# Editing a nanobody against an ATP-binding protein

Target, an ATP-binding protein (possibly one domain of it): MKFRSILAGATALALLATSAFATDYLGGAVKSTDIGGKMVLTDANGMTLYTFDKDTNGDGKSVCNDDCAAKWPPLAADAGAAAEGDFTLVTRDDGSTMWAYKGWPLYYWYEDTAPGDISGDGVGGVWHLAIE

Starting nanobody, numbered sequentially rather than by an antibody scheme: QWQLVESGGGLVQAGGSLRLSCTASGFTVSPPYMGWYRQTAGNEREWVAAIVIRDRTYYADSVKGRFTISRDNAKNTVYLQMNSLKPEDTAVYYCAAEIYDRGASKTFSKYWGQGTPVTVSS

Predicted complex (target, then binder):
């Protein structure tokens, strides 16, 4: 009994090794992918997601609207989508819905053109990779 | 020196149409963001529409379905087609360009045109 618990502890080290692989959330709509040694959240197509320091964590709102949203488009959620795990919903000023992770609304960066691009990280000192 | 010149403004009756143009000069590459803003007396400039890289377009709710932004990169010109105009659309319309500095600063520089007035009469 106790000996198999010790073996389970050893297999936890193997699970840490497998954490370098992508992890699916929201039925594959969001993925966690190793980019540059960080577990970065991406959309289904591998496009990097970001958070914005001027948002308030967990308040169910986004302050990135209008021209901000043209540069940092929201990760859209379908009407009627339900919260799941660490993913919650934000109603935007225009009435549309976007995803948040651990209370942080999730955005794209408009100059990222290919999966794995991270060129939005550090923009204005207030935009950051969404890290798992 | 970066310059943006708007044209196409004027007086139009409600329900009418206007097409605004914004020609950019002094840019060595097309700006990745071009947008239209408008301003009424005593108010802050209001964002109207934007066109970004790969010609993705975005609109304020107040103009969705009525206004269309487009771009001709060969002419460094952005257009705002304004249909079904309302008296509430009366404003000075400004073209803007934003250049993102990918260097150490990682900041935007924003450039404005001089504006073109639009009056929509009832």
């Amino acid at each position: 009994m106790k000996f198999r618990s010790i073996l389970a502890g050893a297999t936890a080290l193997a699970l840490l090794a497998t954490s370098a692989f992508a992890t699916d959330y929201l039925g594959g709509a969001v993925k966690s992918t190793d980019i540059g040694g960080k577990m970065v959240l991406t959309d289904a197509n591998g496009m990097t997601l970001y958070t914005f320091d001027k948002d308030t964590n967990g308040d169910g709102k986004s302050v990135c609207n209008d021209d901000c949203a043209a540069k940092w488009p929201p990760l859209a959620a379908d009407a009627g989508a339900a919260a799941e795990g660490d993913f919650t919903l934000v109603t935007r000023d225009d009435g549309s819905t976007m995803w948040a992770y651990k209370g942080w609304p999730l955005y794209y960066w408009y100059e990222d053109t290919a999966p794995g691009d991270i060129s939005g990280d550090g923009v204005g000192g207030v935009w950051h990779l969404a890290i798992e | 020196q970066w310059q943006l010149v708007e044209s196409g403004g004027g007086l139009v009756q409600a329900g009418g149409s206007l097409r605004l143009s914004c020609t950019a000069s002094g840019f060595t590459v097309s700006p990745p963001y071009m947008g239209w803003y408008r301003q009424t007396a005593g108010n802050e400039r209001e964002w109207v529409a934007a066109i970004v890289i790969r010609d993705r377009t975005y609109y304020a709710d107040s103009v969705k379905g009525r206004f269309t932004i487009s771009r001709d990169n060969a002419k460094n010109t952005v257009y705002l087609q304004m249909n079904s105009l309302k008296p509430e659309d009366t404003a000075v319309y400004y073209c803007a360009a934003e250049i993102y500095d990918r260097g150490a600063s990682k900041t935007f520089s924003k450039y404005w045109g001089q504006g073109t007035p639009v009056t929509v009469s009832s």

All structures and effects on binding described here were predicted by computation, and none was measured in a laboratory.

## Design 1: Y33W and Y58F

Here Y33W and Y58F together sharply lowered predicted binding. In the starting binder, Y33 in CDR1 lay against target D67, K71 and Y110, while Y58 in CDR2 rested on target A70. The variant could not be placed reliably on the target. Tryptophan may have been too bulky, or a lost hydroxyl may have mattered, but the two edits could not be judged separately. The starting sequence remained the working design.

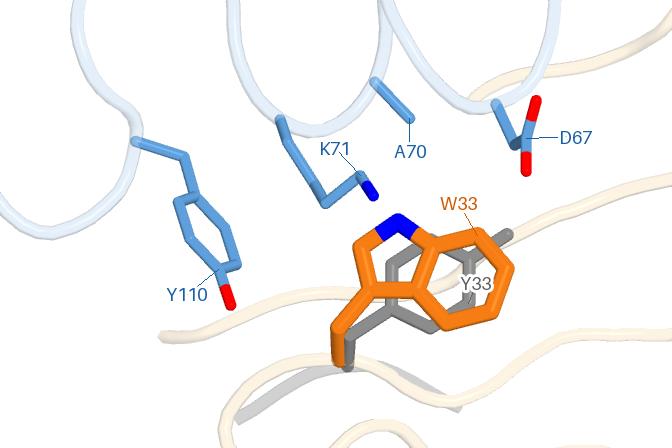
Y33W laid onto the earlier pose, with the old side chain in gray, the new one in orange, and target D67, A70, K71 and Y110 in blue. The close-ups each come from a single predicted structure, whose polar contacts are dashed; some don't hold up in repeat predictions, and the text doesn't count them.

## Design 2: P32L

Variant P32L was predicted to bind about as well as the working design. The CDR1 proline had contacted target Y110 and E111, whereas leucine only grazed Y110. Elsewhere, binder Y100 gained contact with target E111, and binder I53 lost contact with target Y110. These shifts may have offset each other, and the edit was not kept.

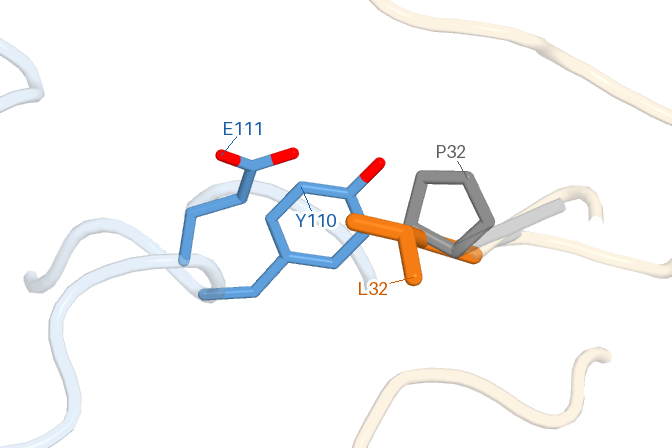
P32L beside target Y110 and E111.

## Design 3: Y100F

Y100F was probably a neutral edit for binding, according to the prediction. Phenylalanine at this CDR3 position met target W109 and V123 just as tyrosine had, suggesting that the hydroxyl added little against these nonpolar neighbors. The working design stayed the same.

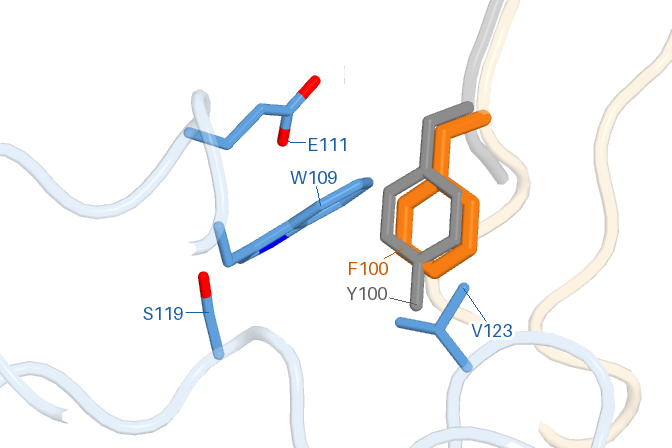
Y100F with target W109, E111, S119 and V123.

## Design 4: R56Y

The R56Y variant was predicted to bind less tightly than the working design. Binder R56 in CDR2 had no consistent target contact, and the tyrosine variant had no dependable placement, so the contacts did not explain the loss. Arginine was retained.

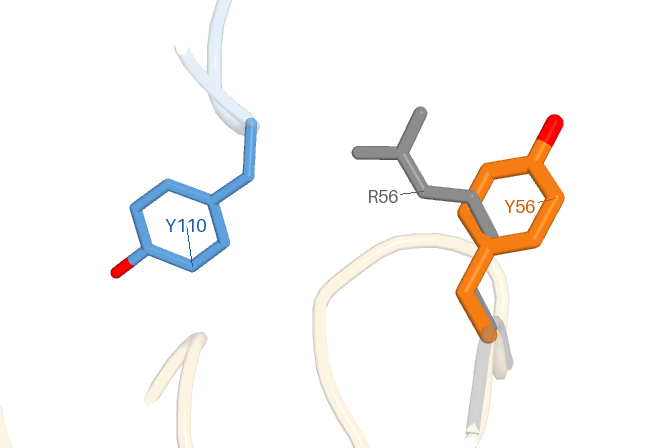
R56Y near target Y110.

## Design 5: Y58A

With Y58A, the binder's predicted hold on the target became tighter. Alanine preserved the CDR2 contact with target A70 despite its small size. Binder R56 gained a hydrogen bond to the backbone of that same residue, while binder K106 lost one to the backbone of target D121. Removing the ring may have let the nearby arginine settle against the target. Y58A entered the working design.

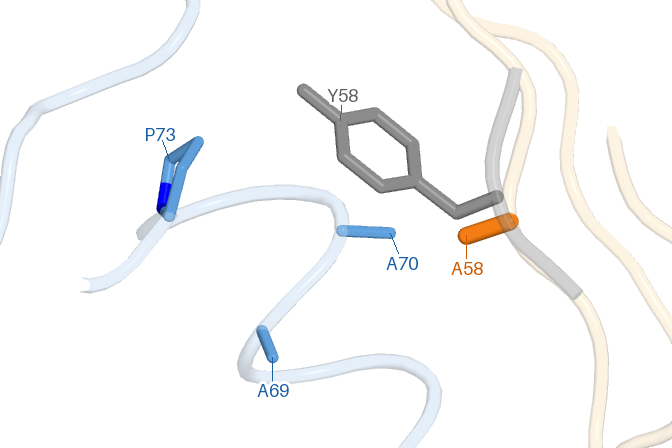
Y58A with target A69, A70 and P73.

## Design 6: E98H

Here E98H lowered predicted binding. Binder E98 in CDR3 had formed a salt bridge with target K71 while sitting near the negatively charged target D67. Histidine removed that like-charge pairing and still touched the lysine, but the salt bridge disappeared. The attraction was apparently worth more than relief from the repulsion, and glutamate stayed.

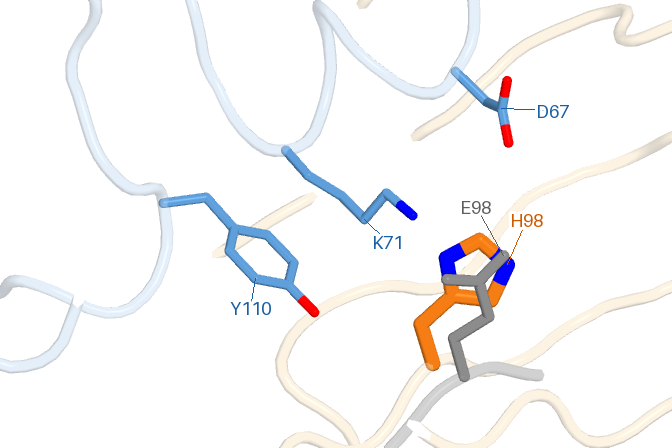
E98H with target D67, K71 and Y110.

## Design 7: F108W

Variant F108W behaved in the prediction as a severely compromised binder. In the working design, this CDR3 phenylalanine nestled against target K71, W109 and V123. With tryptophan, no trustworthy bound arrangement emerged. A plausible reading was that the space suited a single nonpolar ring and could not take the larger indole. The edit was dropped.

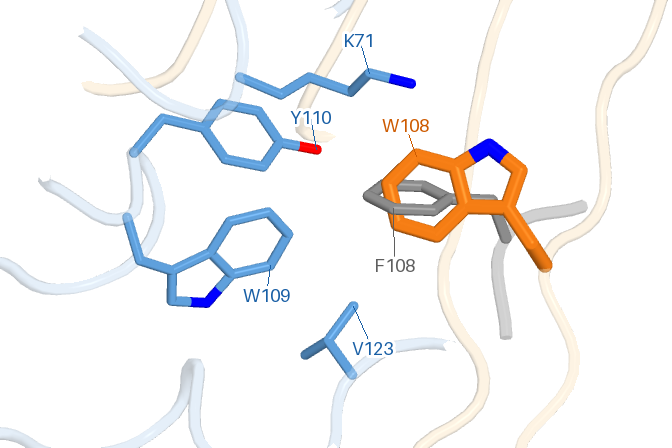
F108W among target K71, W109, Y110 and V123.

## Design 8: V52T and I99T

V52T with I99T probably made a much worse binder, judging by the prediction. Binder V52 in CDR2 had leaned on target Y110, while binder I99 in CDR3 had no regular partner on the target. The variant's position was uncertain. Both edits put a hydroxyl into a nonpolar position, which could have disturbed either the tyrosine contact or the shape of CDR3. Neither was kept.

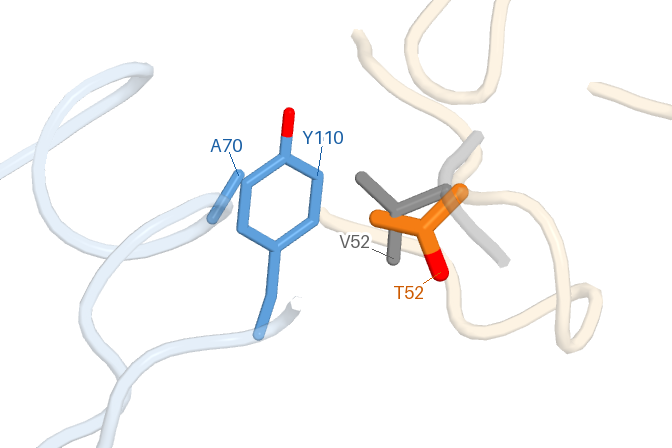
V52T laid onto the earlier pose, near target A70 and Y110.

## Design 9: R54W and R102K

The variant carrying R54W and R102K was expected to bind less tightly than the working design. In CDR2, tryptophan made fuller contact with target D112 and T113 than arginine had. In CDR3, however, the salt bridge from binder R102 to target E111 gave way to a glancing touch by lysine.

Binder R56 also lost its hydrogen bond to target A70, although binder Y33, Y100 and K106 gained interactions with target D67, E111 and D121, respectively. Lysine's shorter reach offered one explanation, but neither edit was tested alone. Both were discarded.

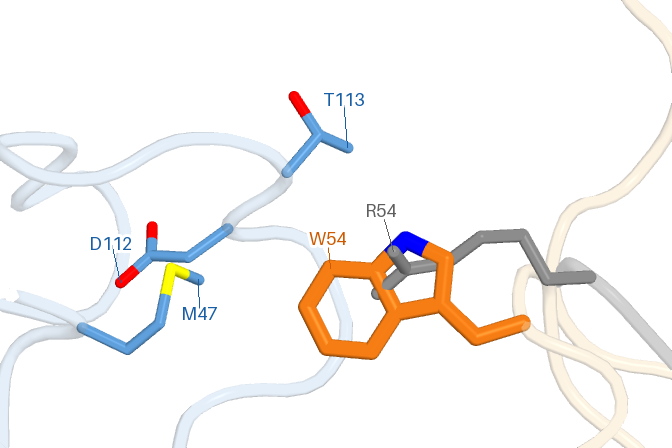
R54W with target M47, D112 and T113.

## Design 10: A50Y

With A50Y, the modelled hold on the target became far looser. This CDR2 alanine had only brushed target A70, and the tyrosine variant could not be positioned with confidence. A light contact need not mean spare room, and the ring may have crowded the interface. Alanine stayed.

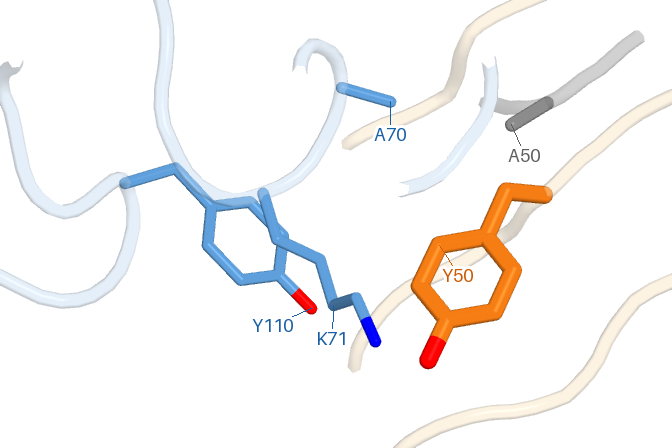
A50Y with target A70, K71 and Y110.

## Design 11: A50F and I53Y

Here A50F and I53Y, both in CDR2, greatly lowered predicted binding. Binder A50 had lightly touched target A70, and binder I53 had skimmed target Y110, E111 and T113. No reliable complex emerged after the edits. A second failure with a ring at binder position 50 fitted the crowding explanation, although I53Y could also have contributed. The working design was unchanged.

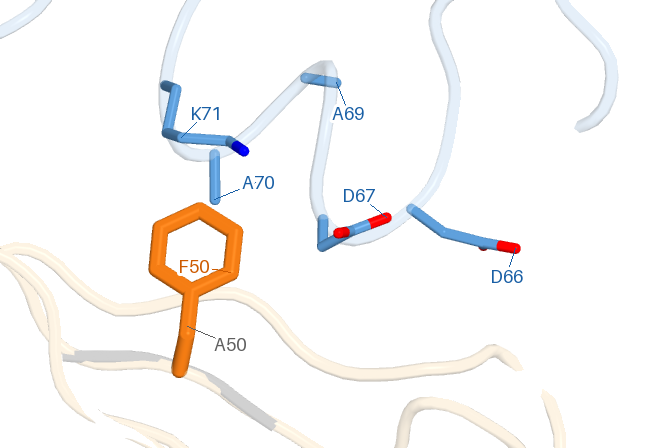
A50F laid onto the earlier pose, with target D66, D67, A69, A70 and K71.

## Design 12: Y33R and Y100D

The variant with Y33R and Y100D was modelled as a far weaker binder. Binder Y33 had lain against target K71 and Y110, and binder Y100 against target W109 and V123. The new contacts could not be established. Arginine would have brought positive charge near a lysine, and aspartate would have put charge on a nonpolar patch. Either could have been costly, and both were set aside.

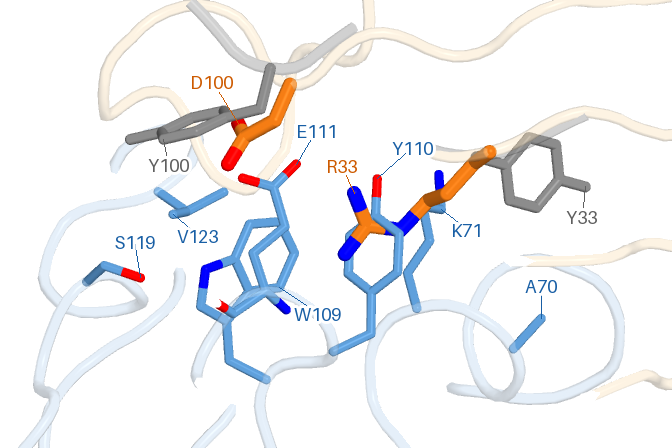
Y33R and Y100D laid onto the earlier pose, with target residues including K71, W109, Y110 and V123.

## Design 13: Y100L

Y100L probably gave a better binder, according to the prediction. Leucine kept the CDR3 contacts with target W109 and V123, and binder K106 regained its hydrogen bond to the backbone of target D121. Since phenylalanine had earlier been neutral, the benefit seemed to come from leucine's smaller, branched shape more than from losing the hydroxyl. Y100L joined Y58A in the working design.

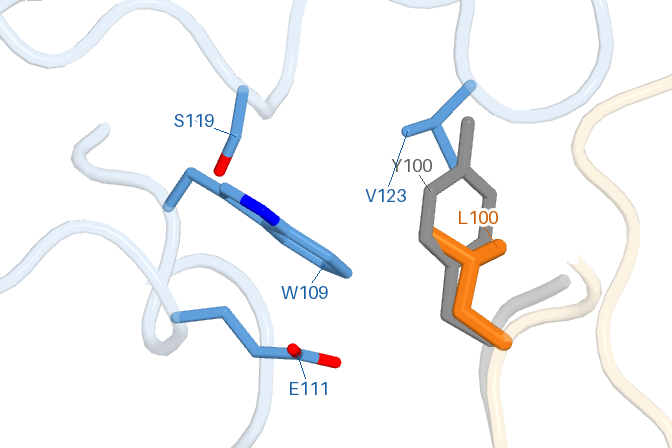
Y100L with target W109, E111, S119 and V123.

## Design 14: R56G and S105E

The variant with R56G and S105E was computed to bind less tightly than the working design. Glycine lost the hydrogen bond from binder R56 to the backbone of target A70. In CDR3, glutamate just reached target G124, where serine had made no lasting contact. The missing bond was a plausible cause, though the added negative charge could not be excluded. Neither edit was adopted.

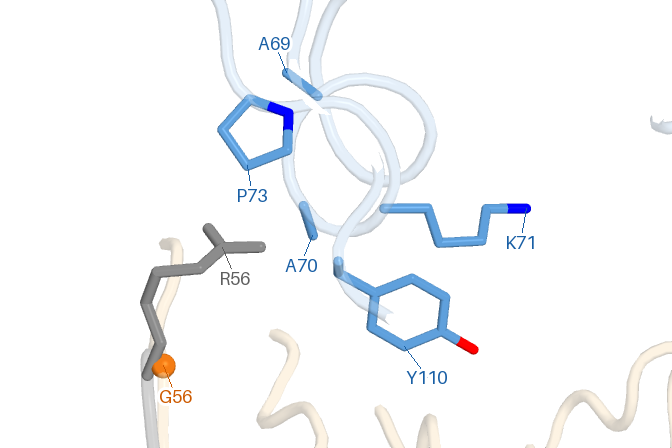
R56G with target A69, A70, K71, P73 and Y110.

## Design 15: R56T

With R56T alone, the predicted hold became looser. Threonine made no persistent target contact and was presumably too short to replace arginine's hydrogen bond to the backbone of target A70. This design isolated a cost of replacing binder R56, which was retained.

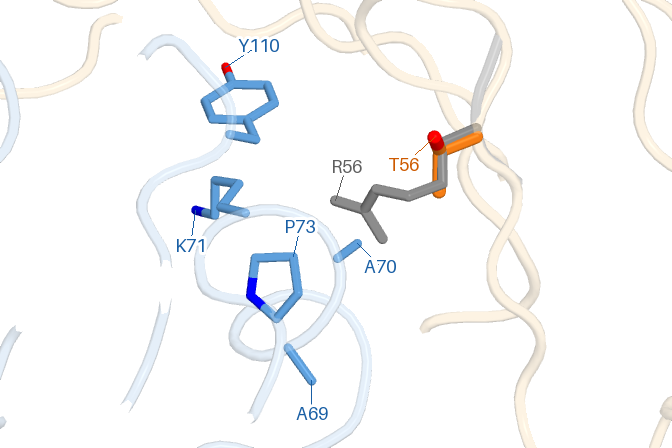
R56T with target A69, A70, K71, P73 and Y110.

## Design 16: R56Y and S105M

Here R56Y and S105M lowered predicted binding steeply. Tyrosine exchanged arginine's hydrogen bond to target A70 for contact with target P73. Methionine, replacing a serine with no stable partner, grazed target G122 and G124. The new contacts apparently did not compensate, consistent with the other replacements of binder R56, although methionine's share of the loss was unknown. Both edits were dropped.

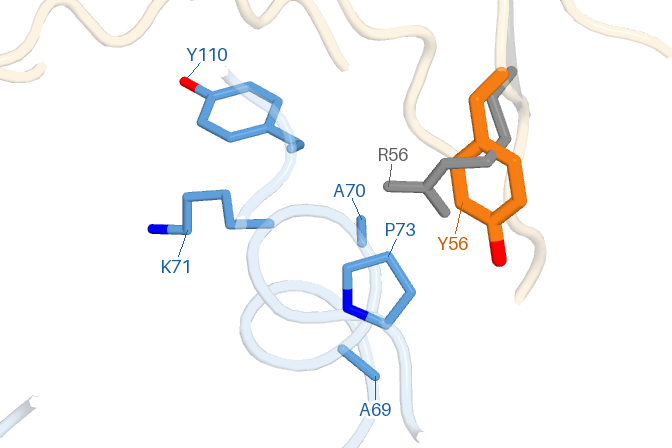
R56Y with target A69, A70, K71, P73 and Y110.

## Design 17: R54Y and A58Y

The variant combining R54Y and A58Y behaved in the prediction as an improved binder. In CDR2, Y54 settled against target T113, where arginine had only skimmed target D112 and T113. The restored binder Y58 kept contact with target A70, and binder Y33 and Y37 both gained packing against target D67.

Because Y58A had helped earlier, R54Y was a tempting explanation, but tyrosine at binder position 58 might have behaved differently in this new setting. Both edits were carried forward.

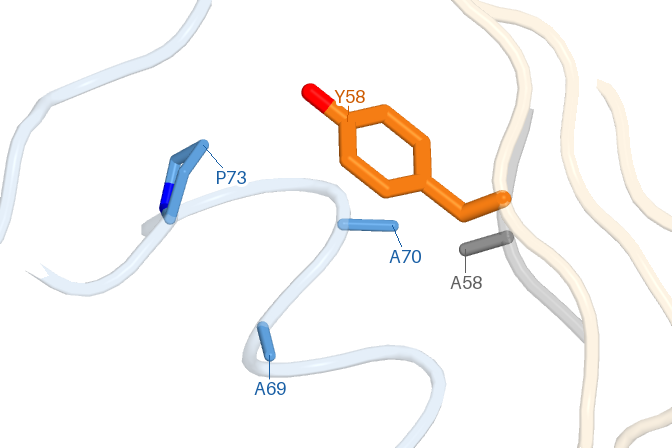
A58Y with target A69, A70 and P73.

## The final design

Design 17 was the best overall. With binder position 58 restored, it differed from the start only by R54Y and Y100L. It was predicted to bind far better than the starting nanobody, with moderate confidence in the modelled interface.

Final sequence: QWQLVESGGGLVQAGGSLRLSCTASGFTVSPPYMGWYRQTAGNEREWVAAIVIYDRTYYADSVKGRFTISRDNAKNTVYLQMNSLKPEDTAVYYCAAEILDRGASKTFSKYWGQGTPVTVSS

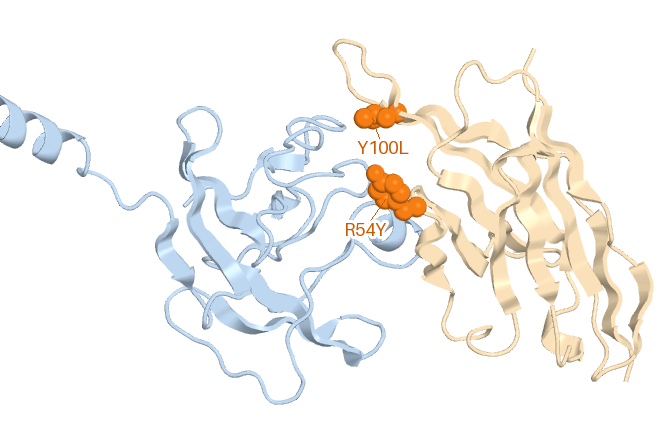
The whole final complex, with the target in pale blue, the binder in pale orange, and the changed binder side chains Y54 and L100 as orange spheres.

## What this target wants from a binder

The predictions favored nonpolar side chains of limited size around target W109 and V123. Leucine was the best residue tried at binder position 100, and phenylalanine was preferred to tryptophan at 108. Binder P32, Y33, V52 and I53 gathered around target Y110. Binder Y54 met target T113 and binder Y58 met target A70, although their benefit was seen only as a pair.

The favored interface also matched charges, pairing binder E98 with target K71, binder R102 with target E111, and binder K110 with target D67. The binder's framework took part too, with Y37 hydrogen bonding to target D67 and W47 lying against target D66 and D67. Long basic side chains reached the target's backbone: binder K106 bonded to target D121, and binder R56 to target A70 in intermediate designs and target Y110 in the final one.

The predictions argued against replacing binder R56, giving up the salt bridge of binder E98, or placing an aromatic ring at binder position 50. They also disfavored tryptophan or arginine at binder position 33, threonine at 52 or 99, aspartate at 100 and lysine at 102, though those warnings rested only on paired edits.